User: Which surface of its target does this antibody Fv cover? The target is a DUF493 domain-containing protein from Cyclobacteriaceae.

Target sequence: MMKKEFNKAAFKEKLDEQTSFPALYMFKFIVPSGKEDEVRGLLPKHEVVFKESAKGTYVSATIKAMMRDSQSIIEVYERASKIEGIISL

Starting antibody: VH: QVQLQQSGPRLVRPSQTLSLTCAISGDSNPTYVYFKSWIRQSPSRGLEWLGRTVVALLGNDDYAVSVKSRITVNPDTSRNQFTLQLNSVTPEDTALYYCARSGLSIETLETTAMYWGQGTLVTVSS VL: QSALTQPASVSGSPGQSITISCTGTSSVIGGNNLVSWYQQHPDKAPKVLLYEDDKRASGVSSRFSGSKSGNTASLTISGLQAEDQADYHCSSDVNLRFIVFGGGTKLTVL

Predicted structure:
């Protein structure tokens, strides 16, 4: 499976320009049903709010977390990218 | 109403790169995630999905195993377009090429129907 | 050698109902995978009929219906009309990552 390179430097720069850390950050993901525990593992001490599609095929996941810096946000996205079928919003 | 309009060359030489562009006009709803795909059709193989890109903060592009070593699908959000690049073509890549878009509602997680471009017949020959 | 198997051809008379099947492995068509159906007339792009297994696309006649049971999806066309003569394709969306098409079915209305 070929993956596009995530431009971490550009994204980090944008976060640093727009945000004073520490800051509350909202992660939003869409995953196939059955991936909920993998999503919980991204930030284990934080509540994840899940919503299922009508047929139960997909779920959205929302995590609000106080993030220390832009690098910590990027690390969450890097771990998230390993979850099969994930879309990070 | 969304419309997909294709452009690109209709004749490509073997070993060269096939490049096609798909322009999208009509509705664009920020509460949706859109998947932008290329599909081809030939008498011998029928409809063959080649790959797609998703325009999101992160999302993997996915490609069919048969072409994954040679293909890239690139978004161009500033022009509301996306492209197919297929390297090192042979006569077996001769086909009618389609772009297509489907979507997923962030709010309801329901998918949309897939809307197709008009098709571009690409011939690969000397 | 499509990962989704459709009959190569089916036929029916005006007014009849026909069903076109689309079968694959559990990993291709089962579970979280969503099936779509497309109608294609000669020299035209495919047109979506159904998506998410059984949802009719906007403007599609209620004569077209879909279902999925186990690893087989079905398109049923009731009240066959001459204009229904076309190629019909199924597809499965595998975990929002890959789309697999069936080999297609030529419907002849006799």
């Amino acid at each position: 499976m070929m993956k596009k390179e995530f431009n971490k430097a550009a994204f980090k720069e944008k976060l640093d320009e727009q945000t004073s850390f520490p800051a509350l950050y909202m992660f939003k993901f869409i995953v196939p049903s059955g991936k909920e525990d993998e999503v919980r593992g991204l930030l284990p001490k934080h509540e994840v709010v899940f919503k299922e599609s009508a047929k139960g095929t997909y779920v959205s996941a929302t995590i609000k977390a106080m993030m220390r810096d832009s690098q910590s946000i990027i690390e969450v996205y890097e771990r998230a990218s390993k979850i099969e079928g994930i879309i990070s919003l | 109403q969304v419309q997909l309009q294709q452009s690109g060359p209709r004749l490509v030489r073997p070993s060269q790169t096939l490049s096609l562009t798909c322009a999208i006009s009509g509705d664009s709803n920020p509460t949706y995630v859109y998947f932008k795909s290329w599909i081809r059709q030939s008498p011998s193989r029928g409809l063959e999905w080649l790959g797609r890109t998703v325009v999101a903060l992160l999302g993997n592009d996915d490609y069919a195993v048969s072409v994954k070593s040679r293909i890239t699908v690139n978004p161009d959000t500033s022009r509301n377009q996306f492209t197919l690049q297929l390297n090192s073509v042979t006569p077996e890549d001769t086909a009618l090429y389609y772009c297509a878009r489907s979507g997923l509602s962030i709010e309801t997680l329901e998918t949309t129907a897939m809307y197709w471009g008009q098709g571009t017949l690409v011939t690969v020959s000397s | 050698q499509s990962a989704l198997t459709q009959p190569a051809s089916v036929s029916g008379s005006p007014g009849q109902s026909i069903t076109i099947s689309c079968t694959g492995t559990s990993s291709v068509i089962g579970g979280n995978n969503l099936v779509s159906w497309y109608q294609q007339h000669p020299d035209k792009a495919p047109k979506v009929l159904l998506y998410e297994d059984d949802k009719r696309a906007s403007g599609v006649s209620s004569r077209f219906s879909g279902s999925k049971s186990g690893n087989t999806a079905s398109l049923t066309i009731s009240g066959l009309q001459a204009e229904d003569q076309a190629d019909y394709h199924c597809s499965s969306d595998v975990n929002l990552r890959f789309i697999v098409f069936g080999g297609g079915t030529k419907l002849t209305v006799l």

Reply: It covers strands bearing I30 and Y58, the loop around K55, the C-terminal stretch from E84 to L89, and nearby F6, F11 and Y77. Target residues have no prefix, while antibody residues take H: or L: for the heavy or light chain, numbered sequentially along each. Every structure and binding effect here is computed rather than measured. Each step is compared with the reference, the best design so far.

User: What does H:L57->I do in CDR-H2?

Reply: Predicted binding is unchanged, so the start remains the reference. Like leucine, isoleucine rests against F11, Y77 and L89 and keeps the backbone hydrogen bond with S88. It adds packing against S88, while neighbouring H:L58 trades F6 for A80.

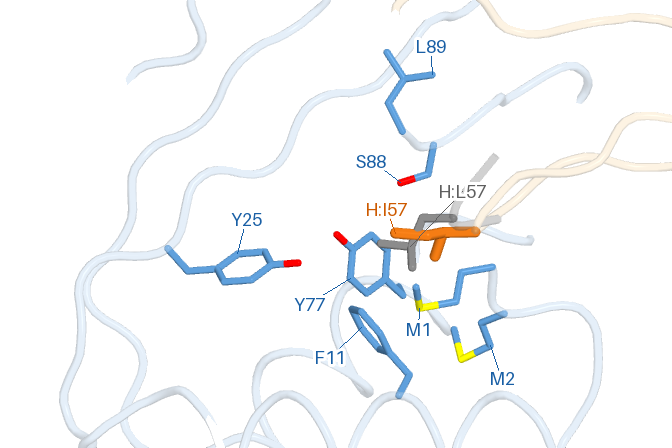
H:L57->I is shown with the old side chain gray, the new one orange, and target residues including F11, Y77 and L89 blue. Dashes in these pictures mark polar contacts in a single prediction; the discussion ignores those that don't recur across predictions.

User: And a polar residue there, H:L57->T?

Reply: Computed binding stays about level, and leucine is retained. Threonine preserves the F11, Y77 and S88 interactions and replaces packing against L89 with a hydrogen bond to its backbone. The position appears to tolerate modest changes in shape and polarity.

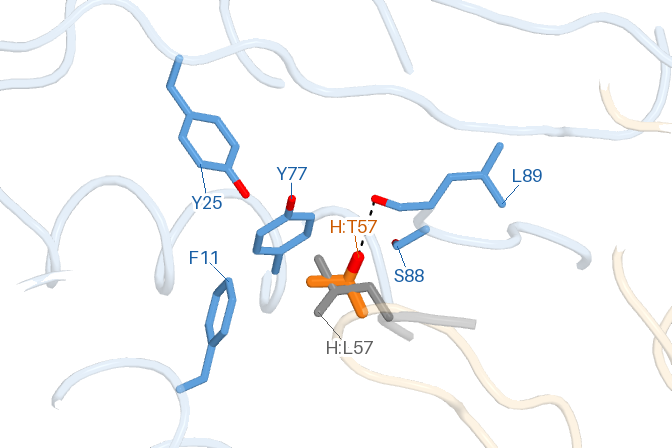
H:L57->T is shown among F11, Y77, S88 and L89.

User: What about H:L58->D next door?

Reply: This mutation is predicted to boost binding and enters the reference. Leucine lies against F6, Y77 and S88, whereas aspartate keeps only the F6 contact and the backbone bond with S88. Those losses do not explain the gain, though a negative charge may suit the nearby K3 and K4.

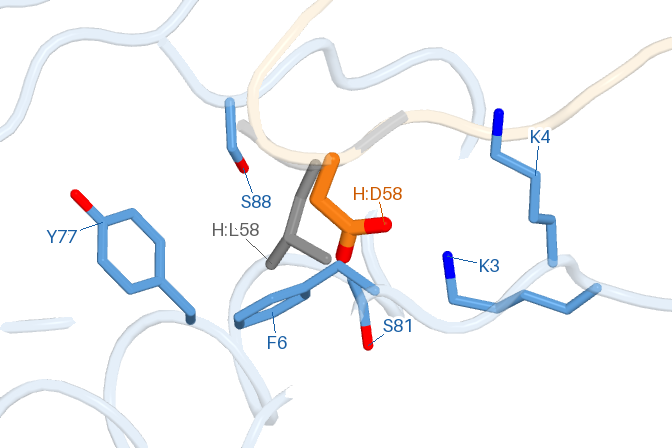
H:L58->D appears with K3, K4, F6, Y77 and S88.

User: How does H:L104->N fare in CDR-H3?

Reply: Computed binding goes down sharply. Leucine sits against I30 and Y58, and a polar amide probably suits that hydrophobic patch poorly. The variant cannot be placed reliably on the target, so its contacts are unknown.

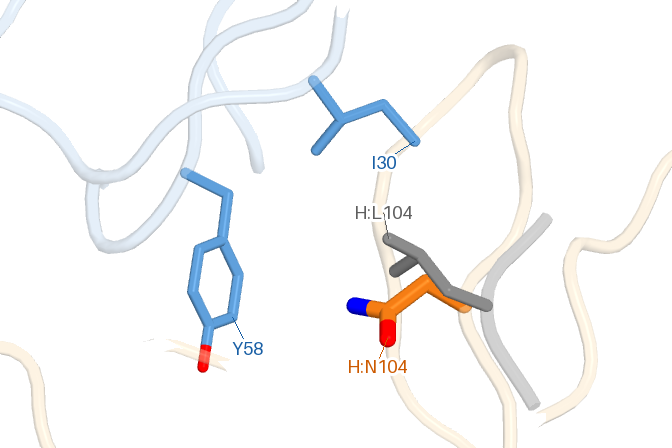
H:L104->N is drawn beside I30 and Y58.

User: And the smaller H:L104->S?

Reply: It is also expected to hurt badly, and H:L104 stays. Again no dependable binding arrangement emerges. Together, these polar replacements suggest that I30 and Y58 need a sizeable nonpolar partner.

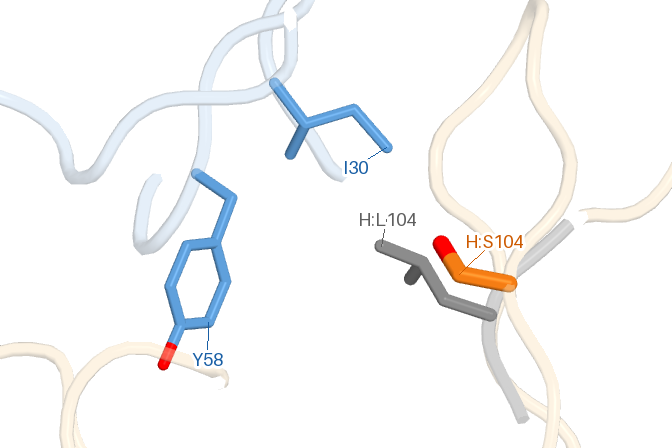
H:L104->S is drawn beside I30 and Y58.

User: What happens with H:G59->D in CDR-H2?

Reply: Predicted binding is greatly reduced, so the reference stands. Glycine only grazes K4 and I86, and aspartate grazes K4. The losses lie elsewhere: K4 gives up its hydrogen bond with H:T53 and salt bridge with H:D61, and H:D58 loses its backbone bond with S88. Another acid among H:D58 and H:D61 may distort the loop.

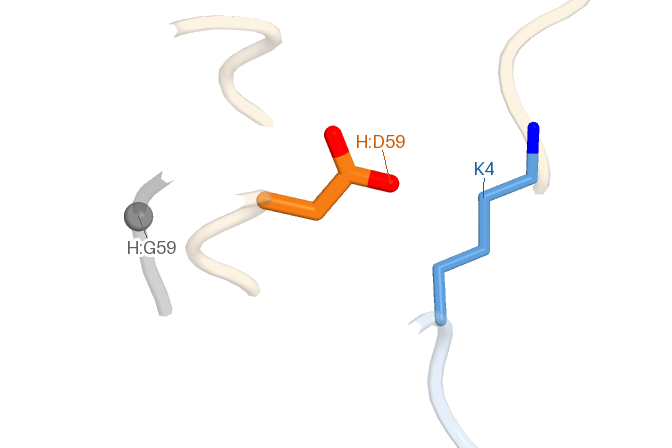
H:G59->D is shown near K4, with the old binder overlaid on the new pose.

User: What does H:L109->V do in CDR-H3?

Reply: It is expected to reduce affinity and is dropped. Leucine spans I30, K51, E52, S53, Y58 and S60. Valine loses I30, K51 and a backbone hydrogen bond to Y58, probably because it is shorter and branches closer to the main chain. Elsewhere, the H:T53 bond to K4 disappears, while H:V33 gains L89 and L:L34 gains T57.

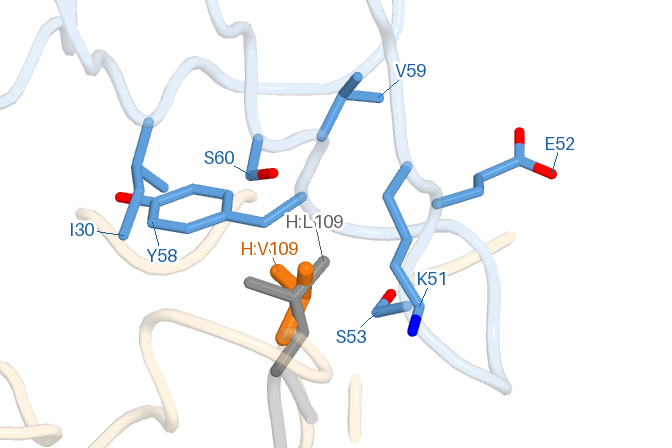
H:L109->V appears with I30, K51, E52, S53, Y58 and S60.

User: In CDR-L3, what about L:L96->G?

Reply: Computed binding goes up, and this variant becomes the reference. Leucine leans on Y58, whereas glycine hydrogen-bonds to it through the backbone. Removing the side chain may let the main chain approach the tyrosine. L:L34 also gains contact with T57, although H:T53 and H:D61 lose their links to K4.

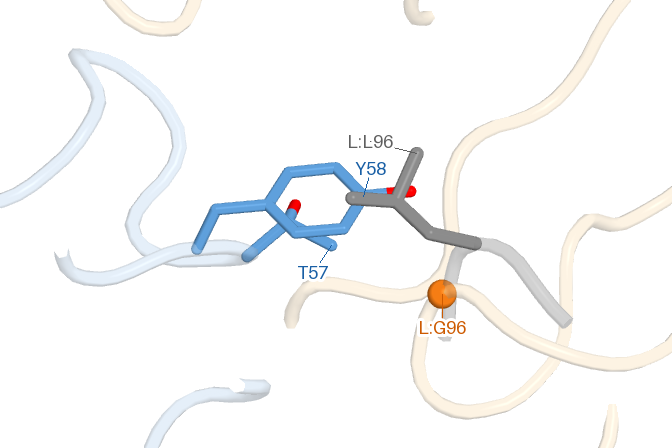
L:L96->G is shown next to T57 and Y58.

User: How does L:N32->G fare in CDR-L1?

Reply: Predicted binding hardly moves, so asparagine remains. Glycine gives up packing against G56 and T57 and a hydrogen bond to the G56 backbone, but its own backbone still bonds to T57. The side chain seems to contribute little.

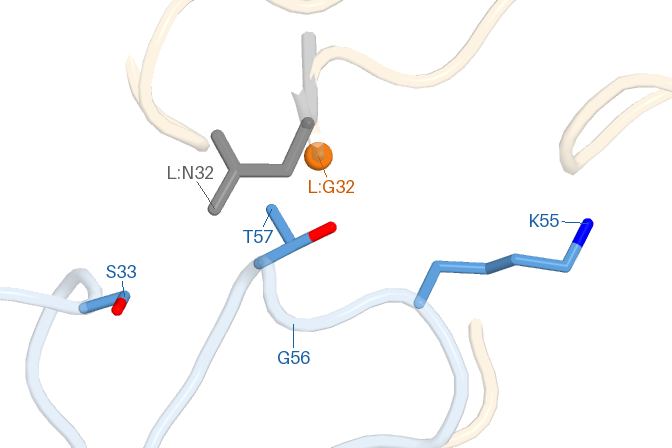
L:N32->G is drawn with K55, G56 and T57.

User: What follows from H:A113->F in CDR-H3?

Reply: This step is predicted to diminish binding severely and is discarded. Alanine has no persistent target contact, and the variant yields no trustworthy pose, so contacts cannot explain the drop. A bulky ring might disturb the loop's shape or the pairing of the antibody chains.

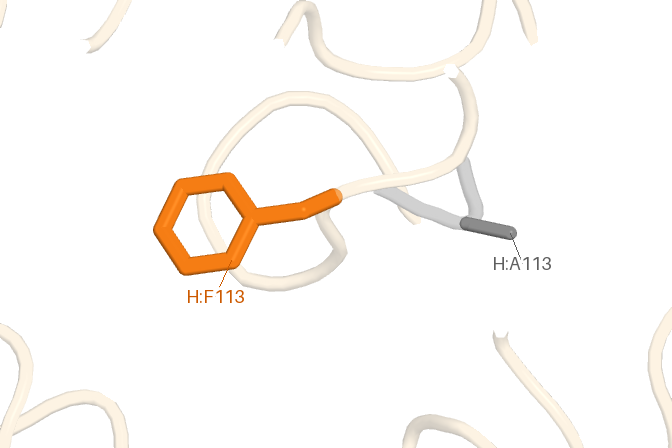
H:A113->F is overlaid on the earlier design's pose, with no target residue close enough to draw.

User: And L:R97->H in CDR-L3?

Reply: Predicted binding is reduced, and arginine stays. It touches P32, E84 and G85 and forms a salt bridge with E84. Histidine, shorter and mostly neutral, merely touches E84, and the L:G96 bond to Y58 is lost too. Both reach and charge probably matter.

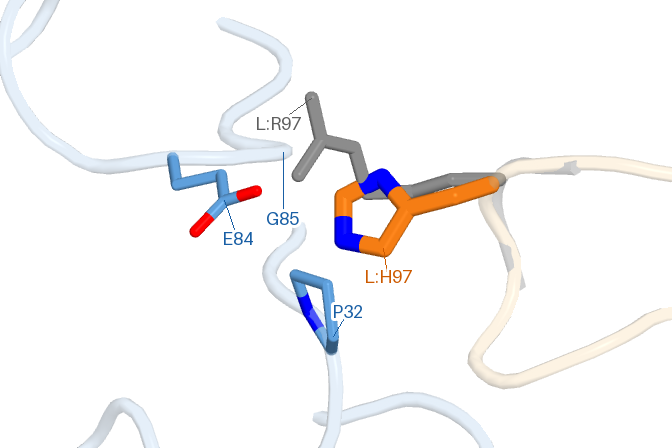
L:R97->H appears beside P32, E84 and G85.

User: What about H:G59->R in CDR-H2 together with L:D93->L in CDR-L3?

Reply: The pair is expected to enhance affinity, and both mutations join the reference. L:L93 settles against Y58, which aspartate scarcely reaches. H:R59 only brushes K3 and E5, where glycine brushes I86. Meanwhile, H:L57 gains contact with S88 and H:N60 bonds to the I86 backbone, but H:D58 loses its S88 bond and H:P75 leaves K4. Nonpolar cover for Y58 is a plausible benefit, as is a rearranged CDR-H2, but neither mutation can be credited alone.

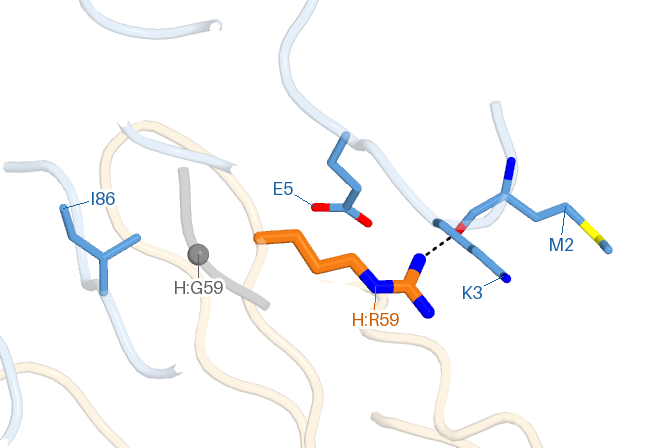
H:G59->R is shown with K3, E5 and I86.

User: What does H:L109->Q do in CDR-H3?

Reply: Computed binding is about the same, leaving leucine in place. Glutamine keeps I30, S53, Y58 and S60 but loses E52 and V59. Elsewhere, H:N60 gains K4 and L:E52 loses its bond to K55. Unlike valine, glutamine still reaches I30, suggesting that length matters more here than strict hydrophobicity.

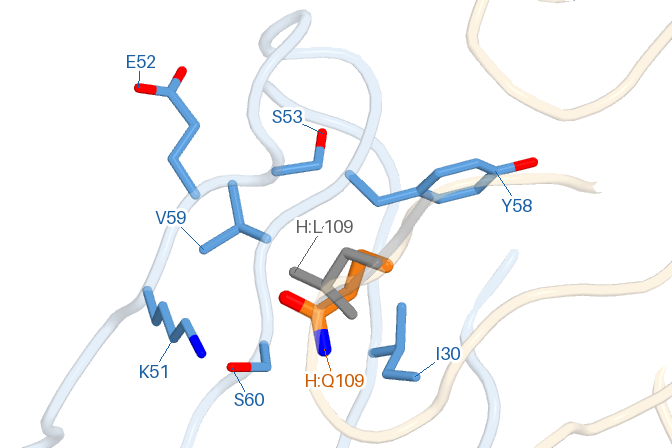
H:L109->Q is drawn among I30, E52, S53, Y58, V59 and S60.

User: How about H:N60->R in CDR-H2?

Reply: It is expected neither to help nor to hurt, and the reference holds. Arginine keeps the hydrogen bond to the I86 backbone, adds others to the backbones of S81 and I83, and rests against S81. H:R59 also meets K4. The cost of desolvating and ordering a long charged side chain may cancel these additions.

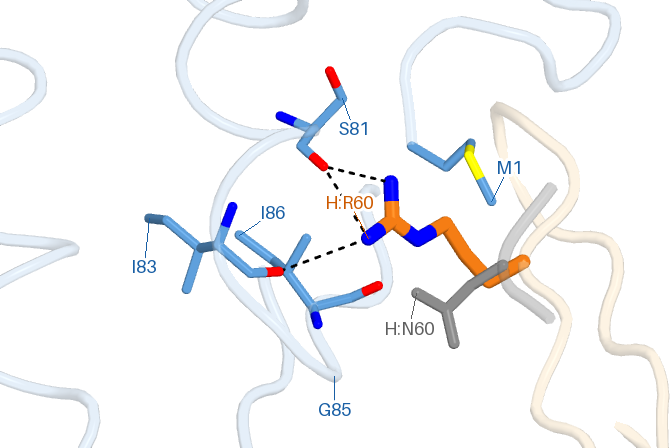
H:N60->R appears with S81, I83 and I86.

User: Back in CDR-L1, what does L:N32->A do?

Reply: Predicted binding is essentially unchanged, and the mutation is not kept. Alanine retains the G56 contact and the backbone bond to T57. It loses the hydrogen bond to G56, which again looks dispensable.

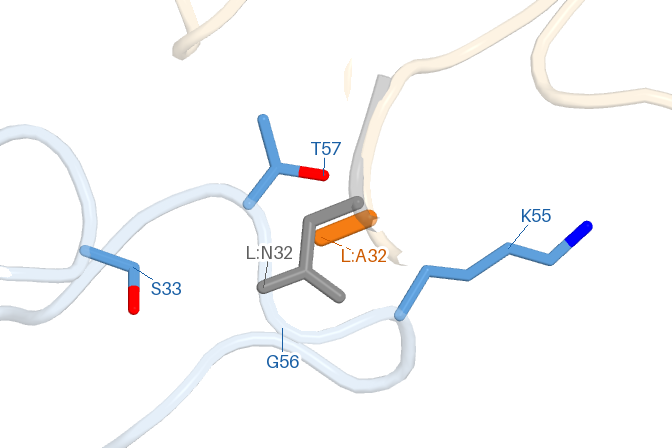
L:N32->A is shown near K55, G56 and T57.

User: What happens with H:I106->M in CDR-H3 plus L:G96->V in CDR-L3?

Reply: Computed binding goes down, so neither is carried forward. Methionine touches L89 as isoleucine does. Valine presses against P32, T57 and Y58 but lacks glycine's backbone bond to Y58. L:L93 also loses Y58, and L:E52 and L:D53 lose their links to K55. Crowding by valine would fit the earlier preference for glycine over leucine, though methionine may share the blame.

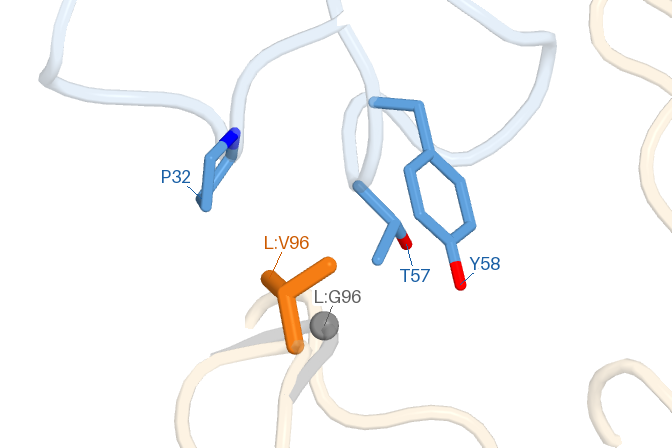
L:G96->V is drawn with P32, T57 and Y58.

User: How does L:N32->G fare on the current reference?

Reply: Once more, computed binding holds steady and asparagine stays. The interactions with G56 vanish while the backbone bond to T57 survives, so the tolerance carries over to this background.

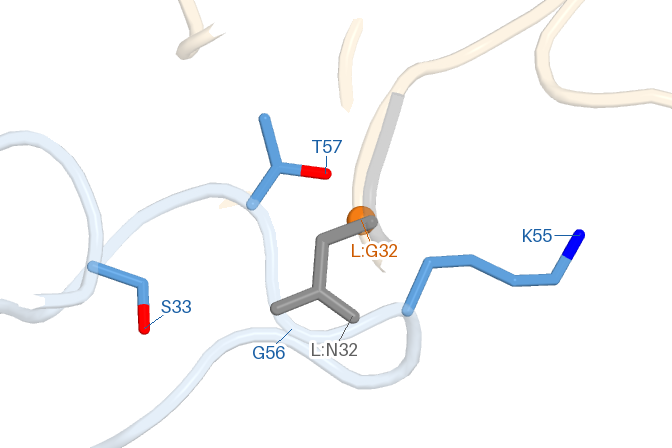
L:N32->G appears alongside S33, K55, G56 and T57.

User: And H:V33->F in CDR-H1 with L:E52->D in CDR-L2?

Reply: Together they are predicted to diminish binding, and the reference is kept. Phenylalanine contacts I87 as valine does, and aspartate preserves glutamate's backbone bond to K55. The contacts reveal neither the cause nor which mutation is responsible.

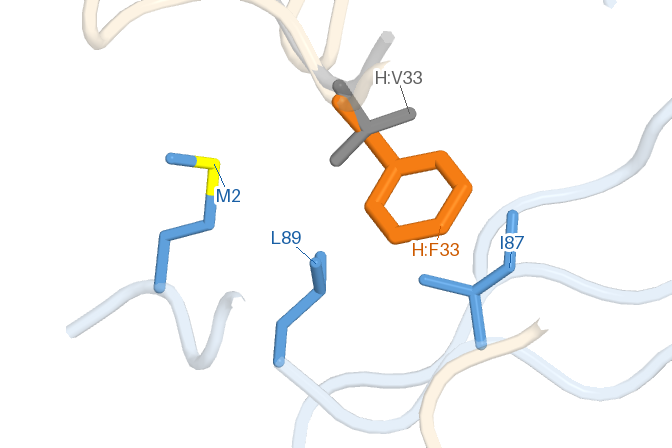
H:V33->F is shown with M2, I87 and L89.

User: Which design ranks highest overall?

Reply: It is the one carrying H:L58->D, H:G59->R, L:D93->L and L:L96->G. Its predicted binding is greatly improved over the start, and its interface is modelled with confidence.

Its sequence is: VH: QVQLQQSGPRLVRPSQTLSLTCAISGDSNPTYVYFKSWIRQSPSRGLEWLGRTVVALDRNDDYAVSVKSRITVNPDTSRNQFTLQLNSVTPEDTALYYCARSGLSIETLETTAMYWGQGTLVTVSS VL: QSALTQPASVSGSPGQSITISCTGTSSVIGGNNLVSWYQQHPDKAPKVLLYEDDKRASGVSSRFSGSKSGNTASLTISGLQAEDQADYHCSSLVNGRFIVFGGGTKLTVL

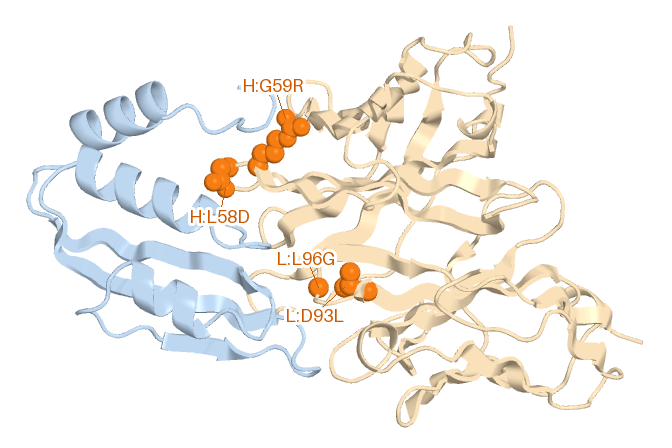
The whole complex is shown with the target pale blue, the binder pale orange, and side chains that differ from the start as orange spheres.

User: What does this target want from a binder?

Reply: The predictions favor nonpolar cover for I30 and Y58, with leucine at H:104 and a side chain of sufficient reach, leucine or glutamine, at H:109. Beside Y58 they favor glycine at L:96, and also leucine at L:93, which is assessed only alongside arginine at H:59. Around this core they prefer arginine at L:97 facing E84 and aspartate at H:58 near the target's N-terminal lysines.

In the modelled interface, H:V33, H:F35 and H:V54 also cover I87, H:I106 meets L89, and L:D53 and L:D54 pair with K55, though no step isolates their contributions. H:57, H:60 and L:32 tolerate the replacements tried.

The predictions argue against small polar residues at H:104, valine at H:109, aspartate at H:59, histidine at L:97 and a bulky ring at H:113, even though that position has no steady contact with the target.